# Side-chain replacements in a nanobody against a Pseudomonas zinc-finger protein

The target was a transcription factor zinc-finger domain-containing protein from Pseudomonas.

Target sequence: MACLICGATAIELLSAGHFVEMDCPECGYYGIPKELVDEISIREQKLHVERTRAYLAMRAENKQSPWITPVDINIHQLFVITPV

Starting nanobody, numbered sequentially: EVQLVESGGGLVQPGGSLRLSCAASGFTFSNYMMGWFRQAPGQEREFVALILPGDGYTDYEDSAKGRFTISRDNAKNTVYLQMNSLKPEDTGVYFCAANSSGRTRIDAWDYWGQGTQVTVSS

Predicted structure:
């Protein structure tokens, strides 16, 4: 399974709900809604590797759950910006 | 000491509504993912709904979508489950749970309530 952030080989974990939960050796553990994963794929968007890793590291430092939701992407600018 | 105390269960007819509450204490409520699970007799405990800390993102098992609403009030350390359009298959003991890790599989939840019985029967 490829990491949704950096593309490295990662392990997809069992989920009780509708999330993709990943354990990536480079990015760590994170969860992201399946609906958001599908939207990212349809719109050919990409998560910015270094900004997303910094966000996840901040969550870990604050002992907060490492989730990536649409709100998090907007607040922390986690998408790669494609020039017009 | 951590406590999760569910209330609001009862007997209701098909099509009826119930609102469950879960009062939490002993941990930093606003940092925890909160969830509801249910267990019918002879069945394993099943995921029903969850709500993330922070932005309050929600997820529901498929049959609950459009009928159930999970919400939280961080000021009252309370999570709720509004259940509408109840069906006999919703019958079971409903458990409140709290989760600091963010992993959703059932064995990853840190704290559990005692449960409240919901019975949907004509």
């Amino acid at each position: 399974m490829a990491c949704l952030i950096c593309g490295a080989t990662a392990i997809e974990l069992l989920s009780a709900g509708h999330f993709v939960e990943m354990d990536c050796p480079e990015c760590g553990y994170y969860g992201i809604p399946k609906e958001l994963v599908d939207e990212i794929s349809i719109r050919e968007q990409k998560l910015h590797v270094e900004r997303t890793r910094a966000y996840l590291a901040m969550r870990a430092e604050n002992k907060q759950s490492p989730w990536i939701t649409p709100v998090d992407i907007n607040i922390h600018q986690l998408f790669v910006i494609t020039p017009v | 000491e951590v406590q999760l105390v569910e209330s609001g269960g009862g007997l209701v007819q098909p099509g009826g509504s119930l609102r469950l509450s879960c009062a939490a204490s002993g941990f930093t409520f606003s940092n925890y993912m909160m969830g509801w699970f249910r267990q019918a007799p002879g069945q394993e405990r099943e995921f029903v709904a969850l709500i993330l800390p922070g932005d309050g993102y929600t997820d529901y098992e498929d049959s609950a979508k459009g009928r159930f609403t999970i919400s939280r009030d961080n000021a009252k350390n309370t999570v709720y489950l509004q259940m509408n359009s109840l069906k006999p298959e919703d019958t079971g003991v409903y458990f409140c749970a709290a989760n600091s890790s963010g992993r959703t599989r059932i064995d990853a939840w840190d704290y559990w309530g005692q449960g409240t019985q919901v019975t949907v029967s004509s």

All structures and outcomes here were computed, and none was tested by experiment.

1. The first trial combined L52D+D55T+T104S. Binder L52 lay against target W67, D55 hydrogen-bonded to target T69, and T104 bonded to target S15, A16 and E21. The modelled interface deteriorated sharply, leaving no reliable binding arrangement. No single replacement could be blamed, and the starting design remained the reference, the best design so far.

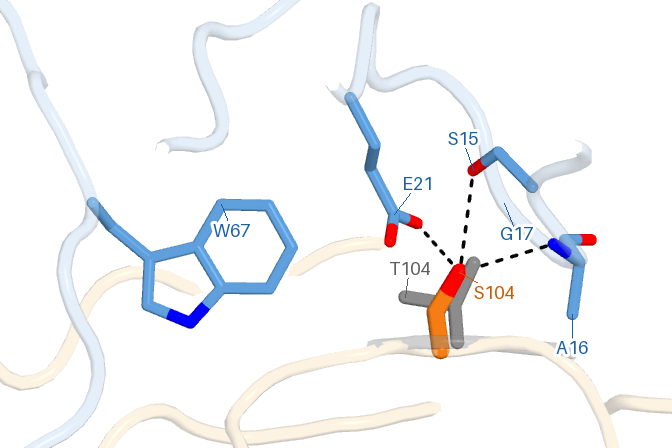
T104S beside target S15, A16, E21 and W67, with the old side chain gray, the new one orange and target residues blue. In every panel, a dashed line is a polar contact in that particular model; a bond that most other predictions lack is treated as absent in the text.

2. R103K replaced a CDR3 arginine that rested on target L13 and Y29 and made a backbone hydrogen bond to Y29. Computed binding was essentially unchanged, and arginine stayed. Lysine lost the bond but kept the packing, probably because both side chains have long hydrocarbon stems.

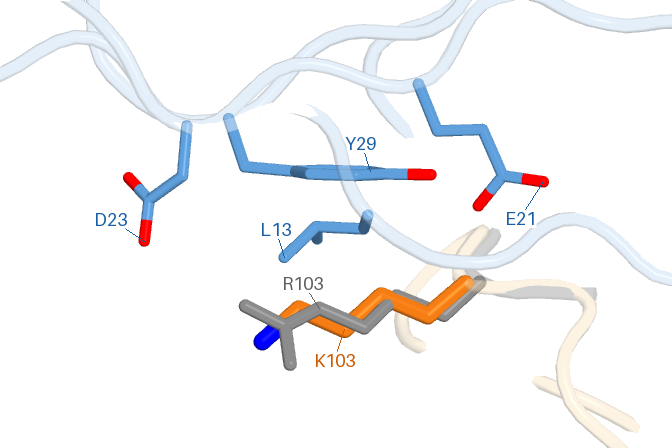
R103K with target L13, E21, D23 and Y29.

3. S101T+G102A+R103L altered consecutive CDR3 residues. S101 only grazed the target, while the backbones of G102 and R103 bonded to target Y29. Computed binding went down steeply, and the nanobody could not be placed with confidence. Added bulk at 102 may have strained the loop, but that replacement was not isolated.

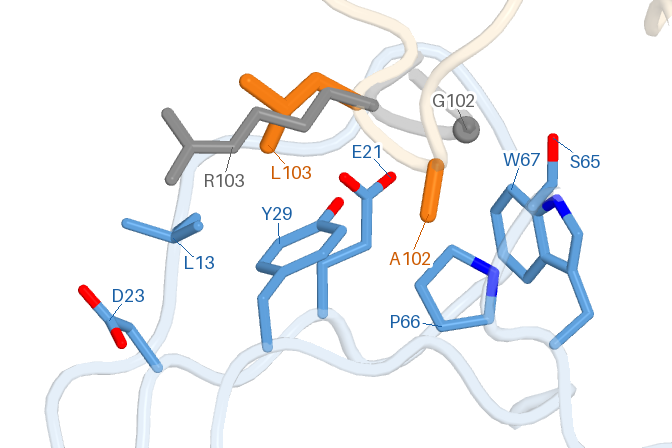
G102A+R103L near target L13, Y29, P66 and W67.

4. Y57M+G102F+R103L changed the same pair beside target Y29, along with a CDR2 tyrosine covering target F19, P33, T69 and P70. The variant was predicted to bind far more weakly. No dependable complex emerged, so lost aromatic packing and crowding at 102 were only possible explanations.

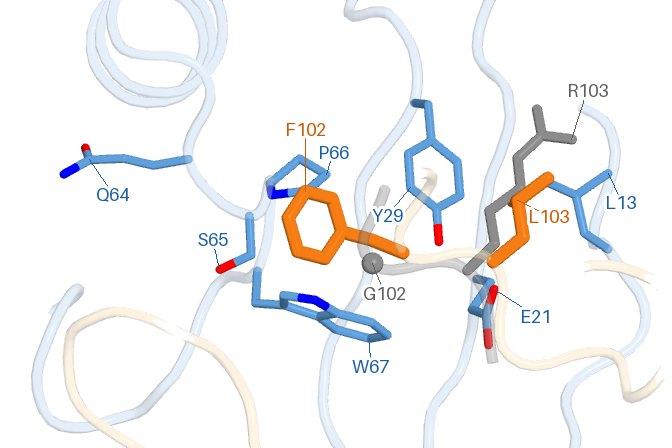
G102F+R103L near target L13, Y29 and Q64 to W67.

5. L52W put tryptophan in place of the CDR2 leucine touching target W67. This alone sent computed binding far down and left the binding mode uncertain. The large, rigid indole probably did not fit the space leucine had occupied.

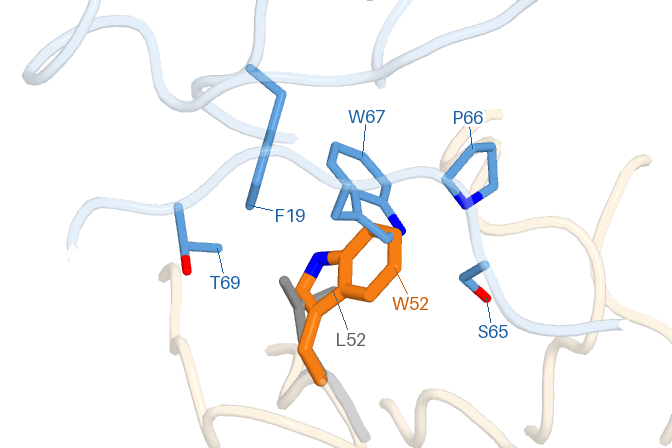
L52W laid onto the earlier design's pose, beside target F19, W67 and T69.

6. In P53D+S100N+S101R, the outgoing P53 and S101 only brushed the target around S65, to which the backbone of S100 was bonded. The modelled interface improved, and this variant became the reference. D53 formed a salt bridge with target R59 and hydrogen bonds with S65, while N100 bonded to the backbone of target K63. R101 made little contact. Elsewhere, binder N31 engaged target Q64, and G102 lost its bond to target Y29. The new polar pairings plausibly explained the gain, although the credit belonged to the set.

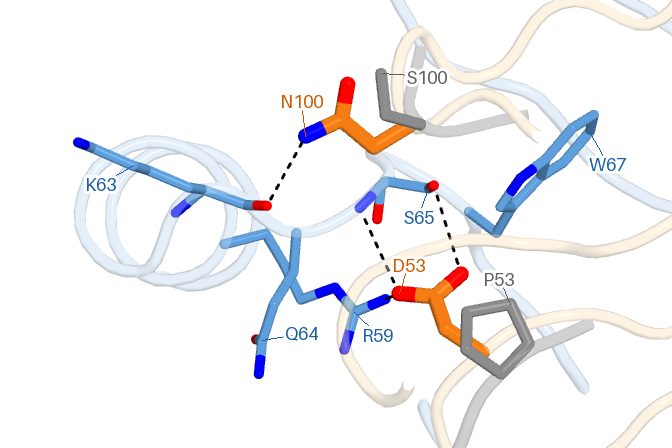
P53D+S100N with target R59, K63, Q64 and S65.

7. Next came L50I+D55T+G56D, all in CDR2. L50 touched target F19, D55 bonded to target T69 near the like-charged D72, and G56 had no lasting contact. Predicted to bind more tightly, the variant became the reference. T55 kept the T69 bond and contact with target V71, I50 and D56 made no steady contact, and binder L52 now reached F19. Relief of charge repulsion was a likely contributor, though D55T was never tested alone and had also been part of trial 1.

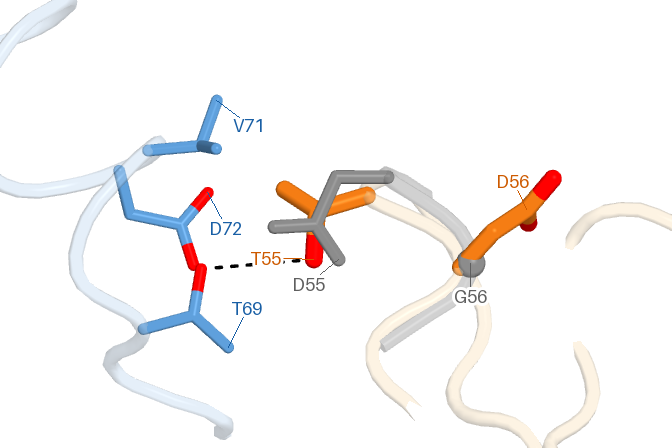
D55T+G56D with target T69, V71 and D72.

8. L52Y+N99D+T104Q involved the leucine lying against target F19 and W67, an asparagine skimming target S65, and the threonine bonded to target S15, A16 and E21. Computed binding dropped heavily, with no trustworthy placement of the nanobody. Larger side chains at 52 and 104 may have overfilled closely packed sites.

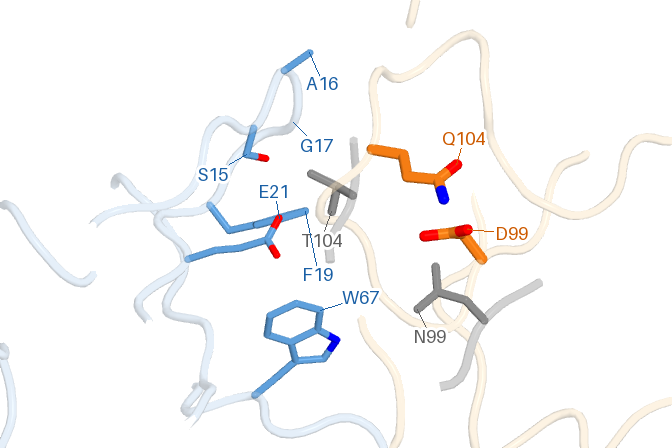
T104Q+N99D with target S15, A16, F19, E21 and W67.

9. N31H+T55L+N100Y exchanged small polar residues: N31 bonded to target N62 and Q64, T55 to target T69, and N100 to target K63 and S65. The modelled interface deteriorated greatly. H31 leaned on target K63 and L55 on target R59, while Y100 scarcely reached K63. The new packing apparently could not make up for the lost hydrogen bonds.

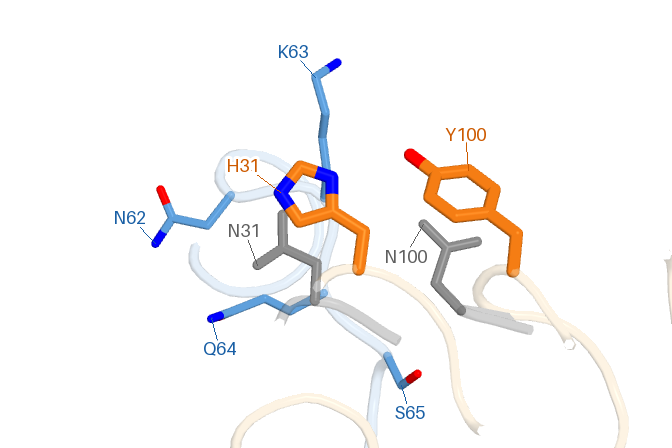
N31H+N100Y beside target N62 to S65.

10. N100R+R101W+R103L replaced the asparagine bonded to target K63 and S65, an arginine grazing target S65 and P66, and another resting on target L13. Much weaker binding was predicted. R100 and W101 made only glancing contact, and L103 lay against target Y29. Binder positions 100 and 31 both lost their hydrogen bonds, suggesting a loosened hold on target N62 to S65.

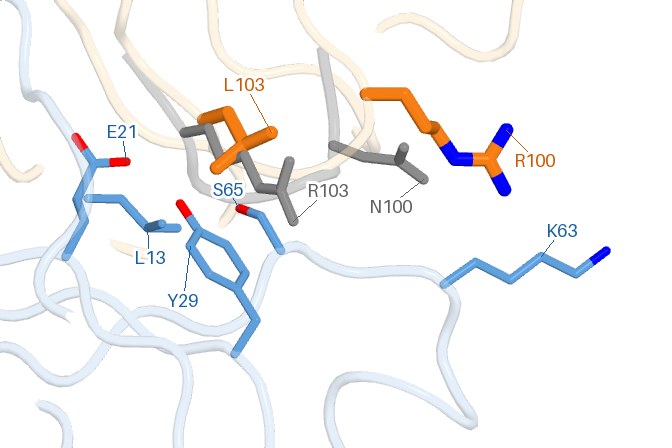
R103L+N100R with target L13, Y29, K63 and S65.

11. In M33N+N99L+N100R, the original M33 lay on target W67, N99 skimmed target S65, and N100 bonded to target K63 and S65. Computed binding went down. N33 gained hydrogen bonds to S65 and W67, R100 preserved its predecessor's bonds, and L99 had no steady contact. However, binder N31 and D53 lost bonds to target N62 and S65 respectively, which may have outweighed the additions.

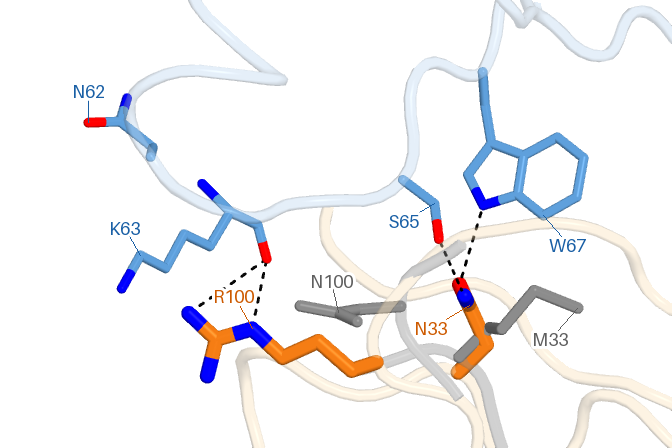
N100R+M33N with target N62, K63, S65 and W67.

12. T55Y replaced the threonine that bonded to target T69 and touched V71. The variant was predicted to bind more weakly. Tyrosine spread over target V71, D72 and I75, but the T69 bond disappeared, as did one between binder D53 and target S65. A small hydrogen-bonding side chain seemed more useful here than broader packing.

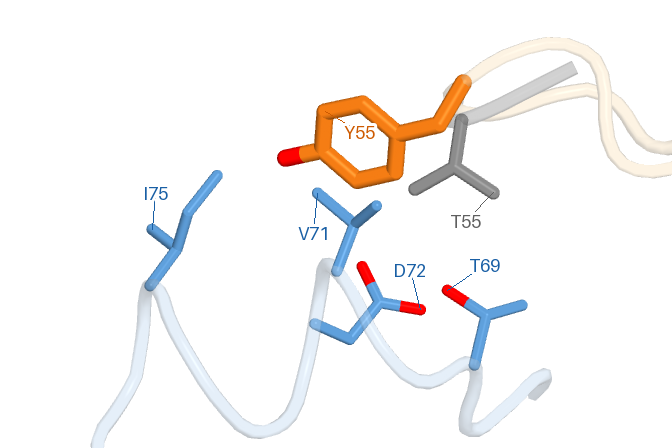
T55Y with target T69, V71, D72 and I75.

13. N31S+L52S+G102F affected every CDR. N31 bonded to target N62 and Q64, L52 contacted target F19 and W67, and G102 sat lightly against target E21 and S65 to W67. The modelled interface deteriorated severely. F102 lay along target Q64 to P66, and binder R103 gained a salt bridge to E21, but S31 disengaged, S52 touched only W67, and binder T55 lost target T69 and V71. Accommodating the phenyl ring may have displaced loops already weakened by smaller side chains.

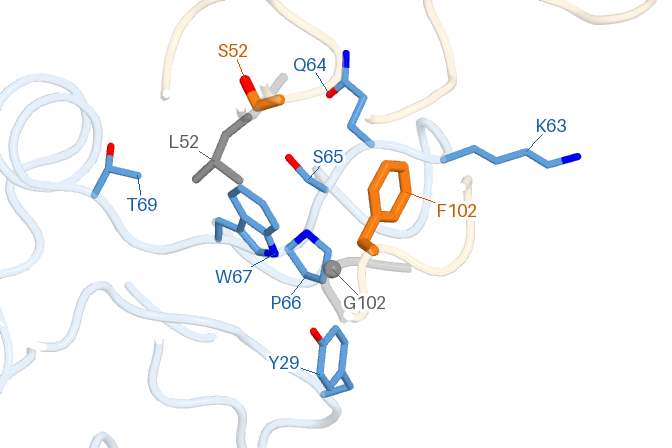
G102F+L52S with target Y29, K63 to W67 and T69.

14. D59F changed a CDR2 aspartate that hydrogen-bonded to both the backbone and side chain of target H18 and touched F19. Computed binding fell a long way. Phenylalanine contacted target H18, F19 and P33, and the salt bridge from binder R103 to target E21 appeared again. The ring could not reproduce the bonds to H18, which was probably the main cost, although binder N31, F47 and L52 also lost contacts.

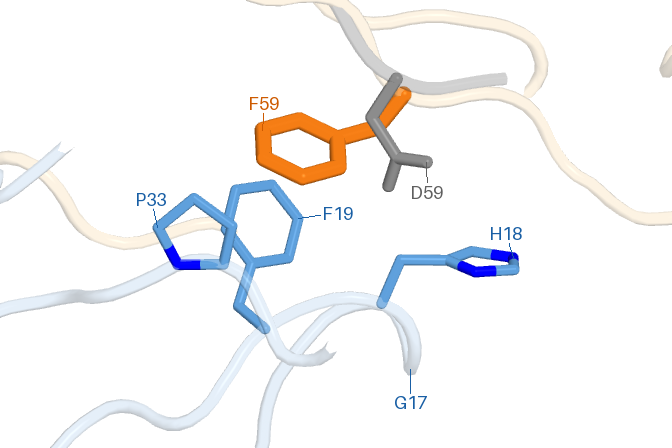
D59F with target G17, H18, F19 and P33.

15. D53Y+R101F+T104N replaced the aspartate paired with target R59, the arginine grazing target S65 and P66, and the threonine seated against target A16, F19, E21 and W67. Predicted binding was far weaker, and no credible complex was obtained. Tyrosine cannot form a salt bridge and asparagine lacks threonine's methyl group, so either could have contributed.

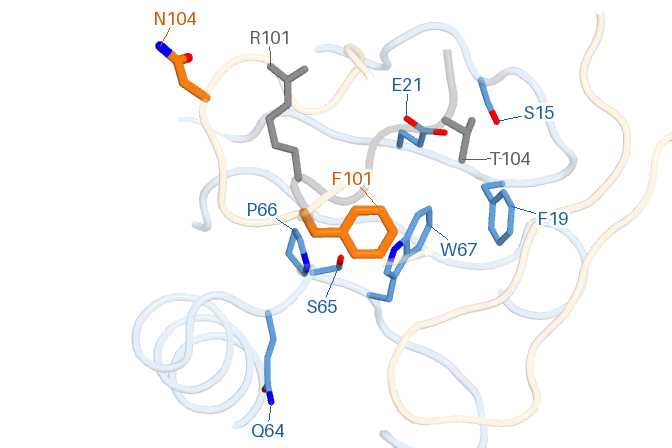
T104N+R101F laid onto the earlier design's pose, near target F19, E21, S65 and W67.

16. N31L+Y57T+N100T exchanged the asparagines bonded along target N62 to S65 and the tyrosine covering target F19, P33, T69 and P70. A large deterioration of the modelled interface followed. T100 retained the bonds to target K63 and S65, whereas L31 and T57 hardly met the target, making those two the likelier causes.

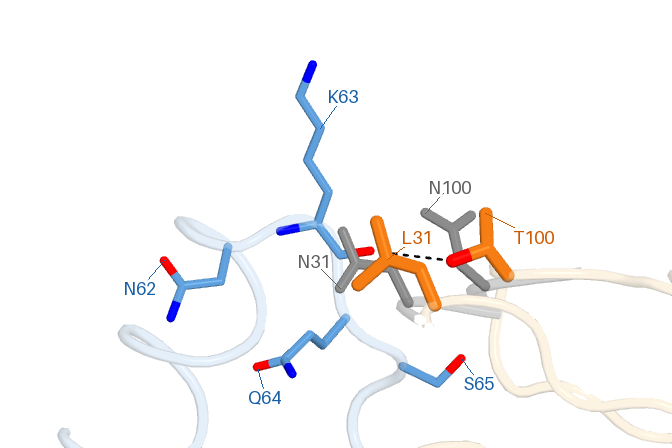
N31L+N100T beside target N62 to S65.

17. A108K replaced a CDR3 alanine that had no stable contact with the target. Computed binding went up, and the variant became the reference. Lysine made no steady contact either, but binder R103 gained a salt bridge to target E21 and a bond to the backbone of target L14, while T104 lost its bond to target S15. The effect may have been indirect, through loop shape. The contacts did not fully explain it, since the same salt bridge had appeared in trials 13 and 14.

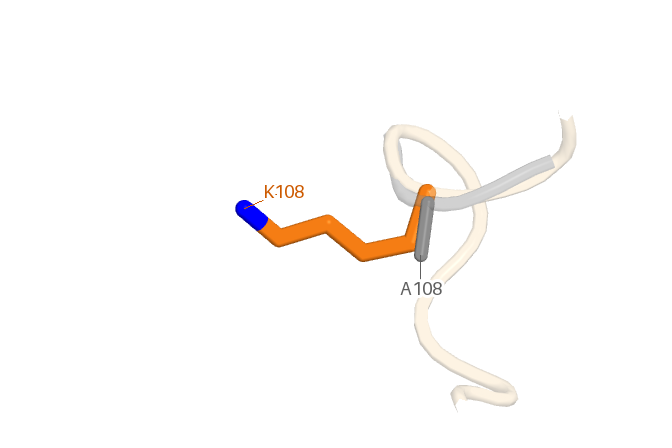
A108K, with no target residue close enough to be drawn.

The best design came from trial 17 and carried L50I+P53D+D55T+G56D+S100N+S101R+A108K. It was predicted to bind far more tightly than the starting nanobody, with a confidently modelled interface.

Final sequence: EVQLVESGGGLVQPGGSLRLSCAASGFTFSNYMMGWFRQAPGQEREFVAIILDGTDYTDYEDSAKGRFTISRDNAKNTVYLQMNSLKPEDTGVYFCAANNRGRTRIDKWDYWGQGTQVTVSS

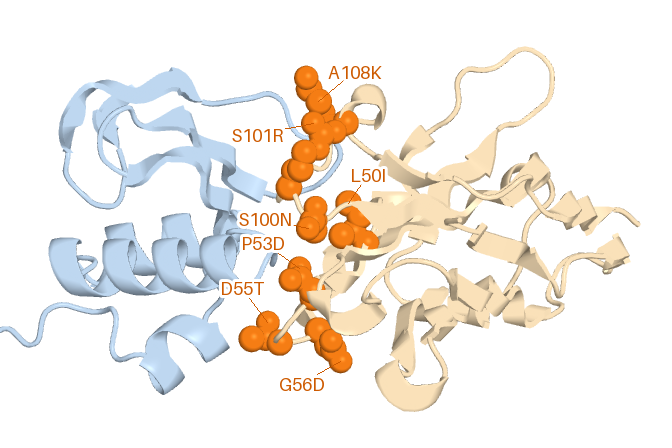
The final complex, with the target pale blue, the binder pale orange and side chains that differ from the start as orange spheres.

Against this target, the predictions favored nonpolar packing on target F19 and W67, supplied by binder M33, a medium-sized L52 and an aromatic Y57. Around it they favored short polar side chains with specific partners: D53 for target R59 and S65, an uncharged T55 for target T69, D59 for target H18, and N31 and N100 for target N62 to S65. In CDR3, the preferred design kept glycine at 102, a long basic residue at 103 and threonine at 104 beside target E21, and added lysine at 108 away from the contact surface.

The predictions disfavored aromatic replacements at binder positions 52, 55 and 59, each of which lowered computed binding by itself. Every variant that changed N31, Y57, G102 or T104 also fared far worse, although these were changed only in combinations. Extra packing was generally a poor exchange for established hydrogen bonds in the modelled interface.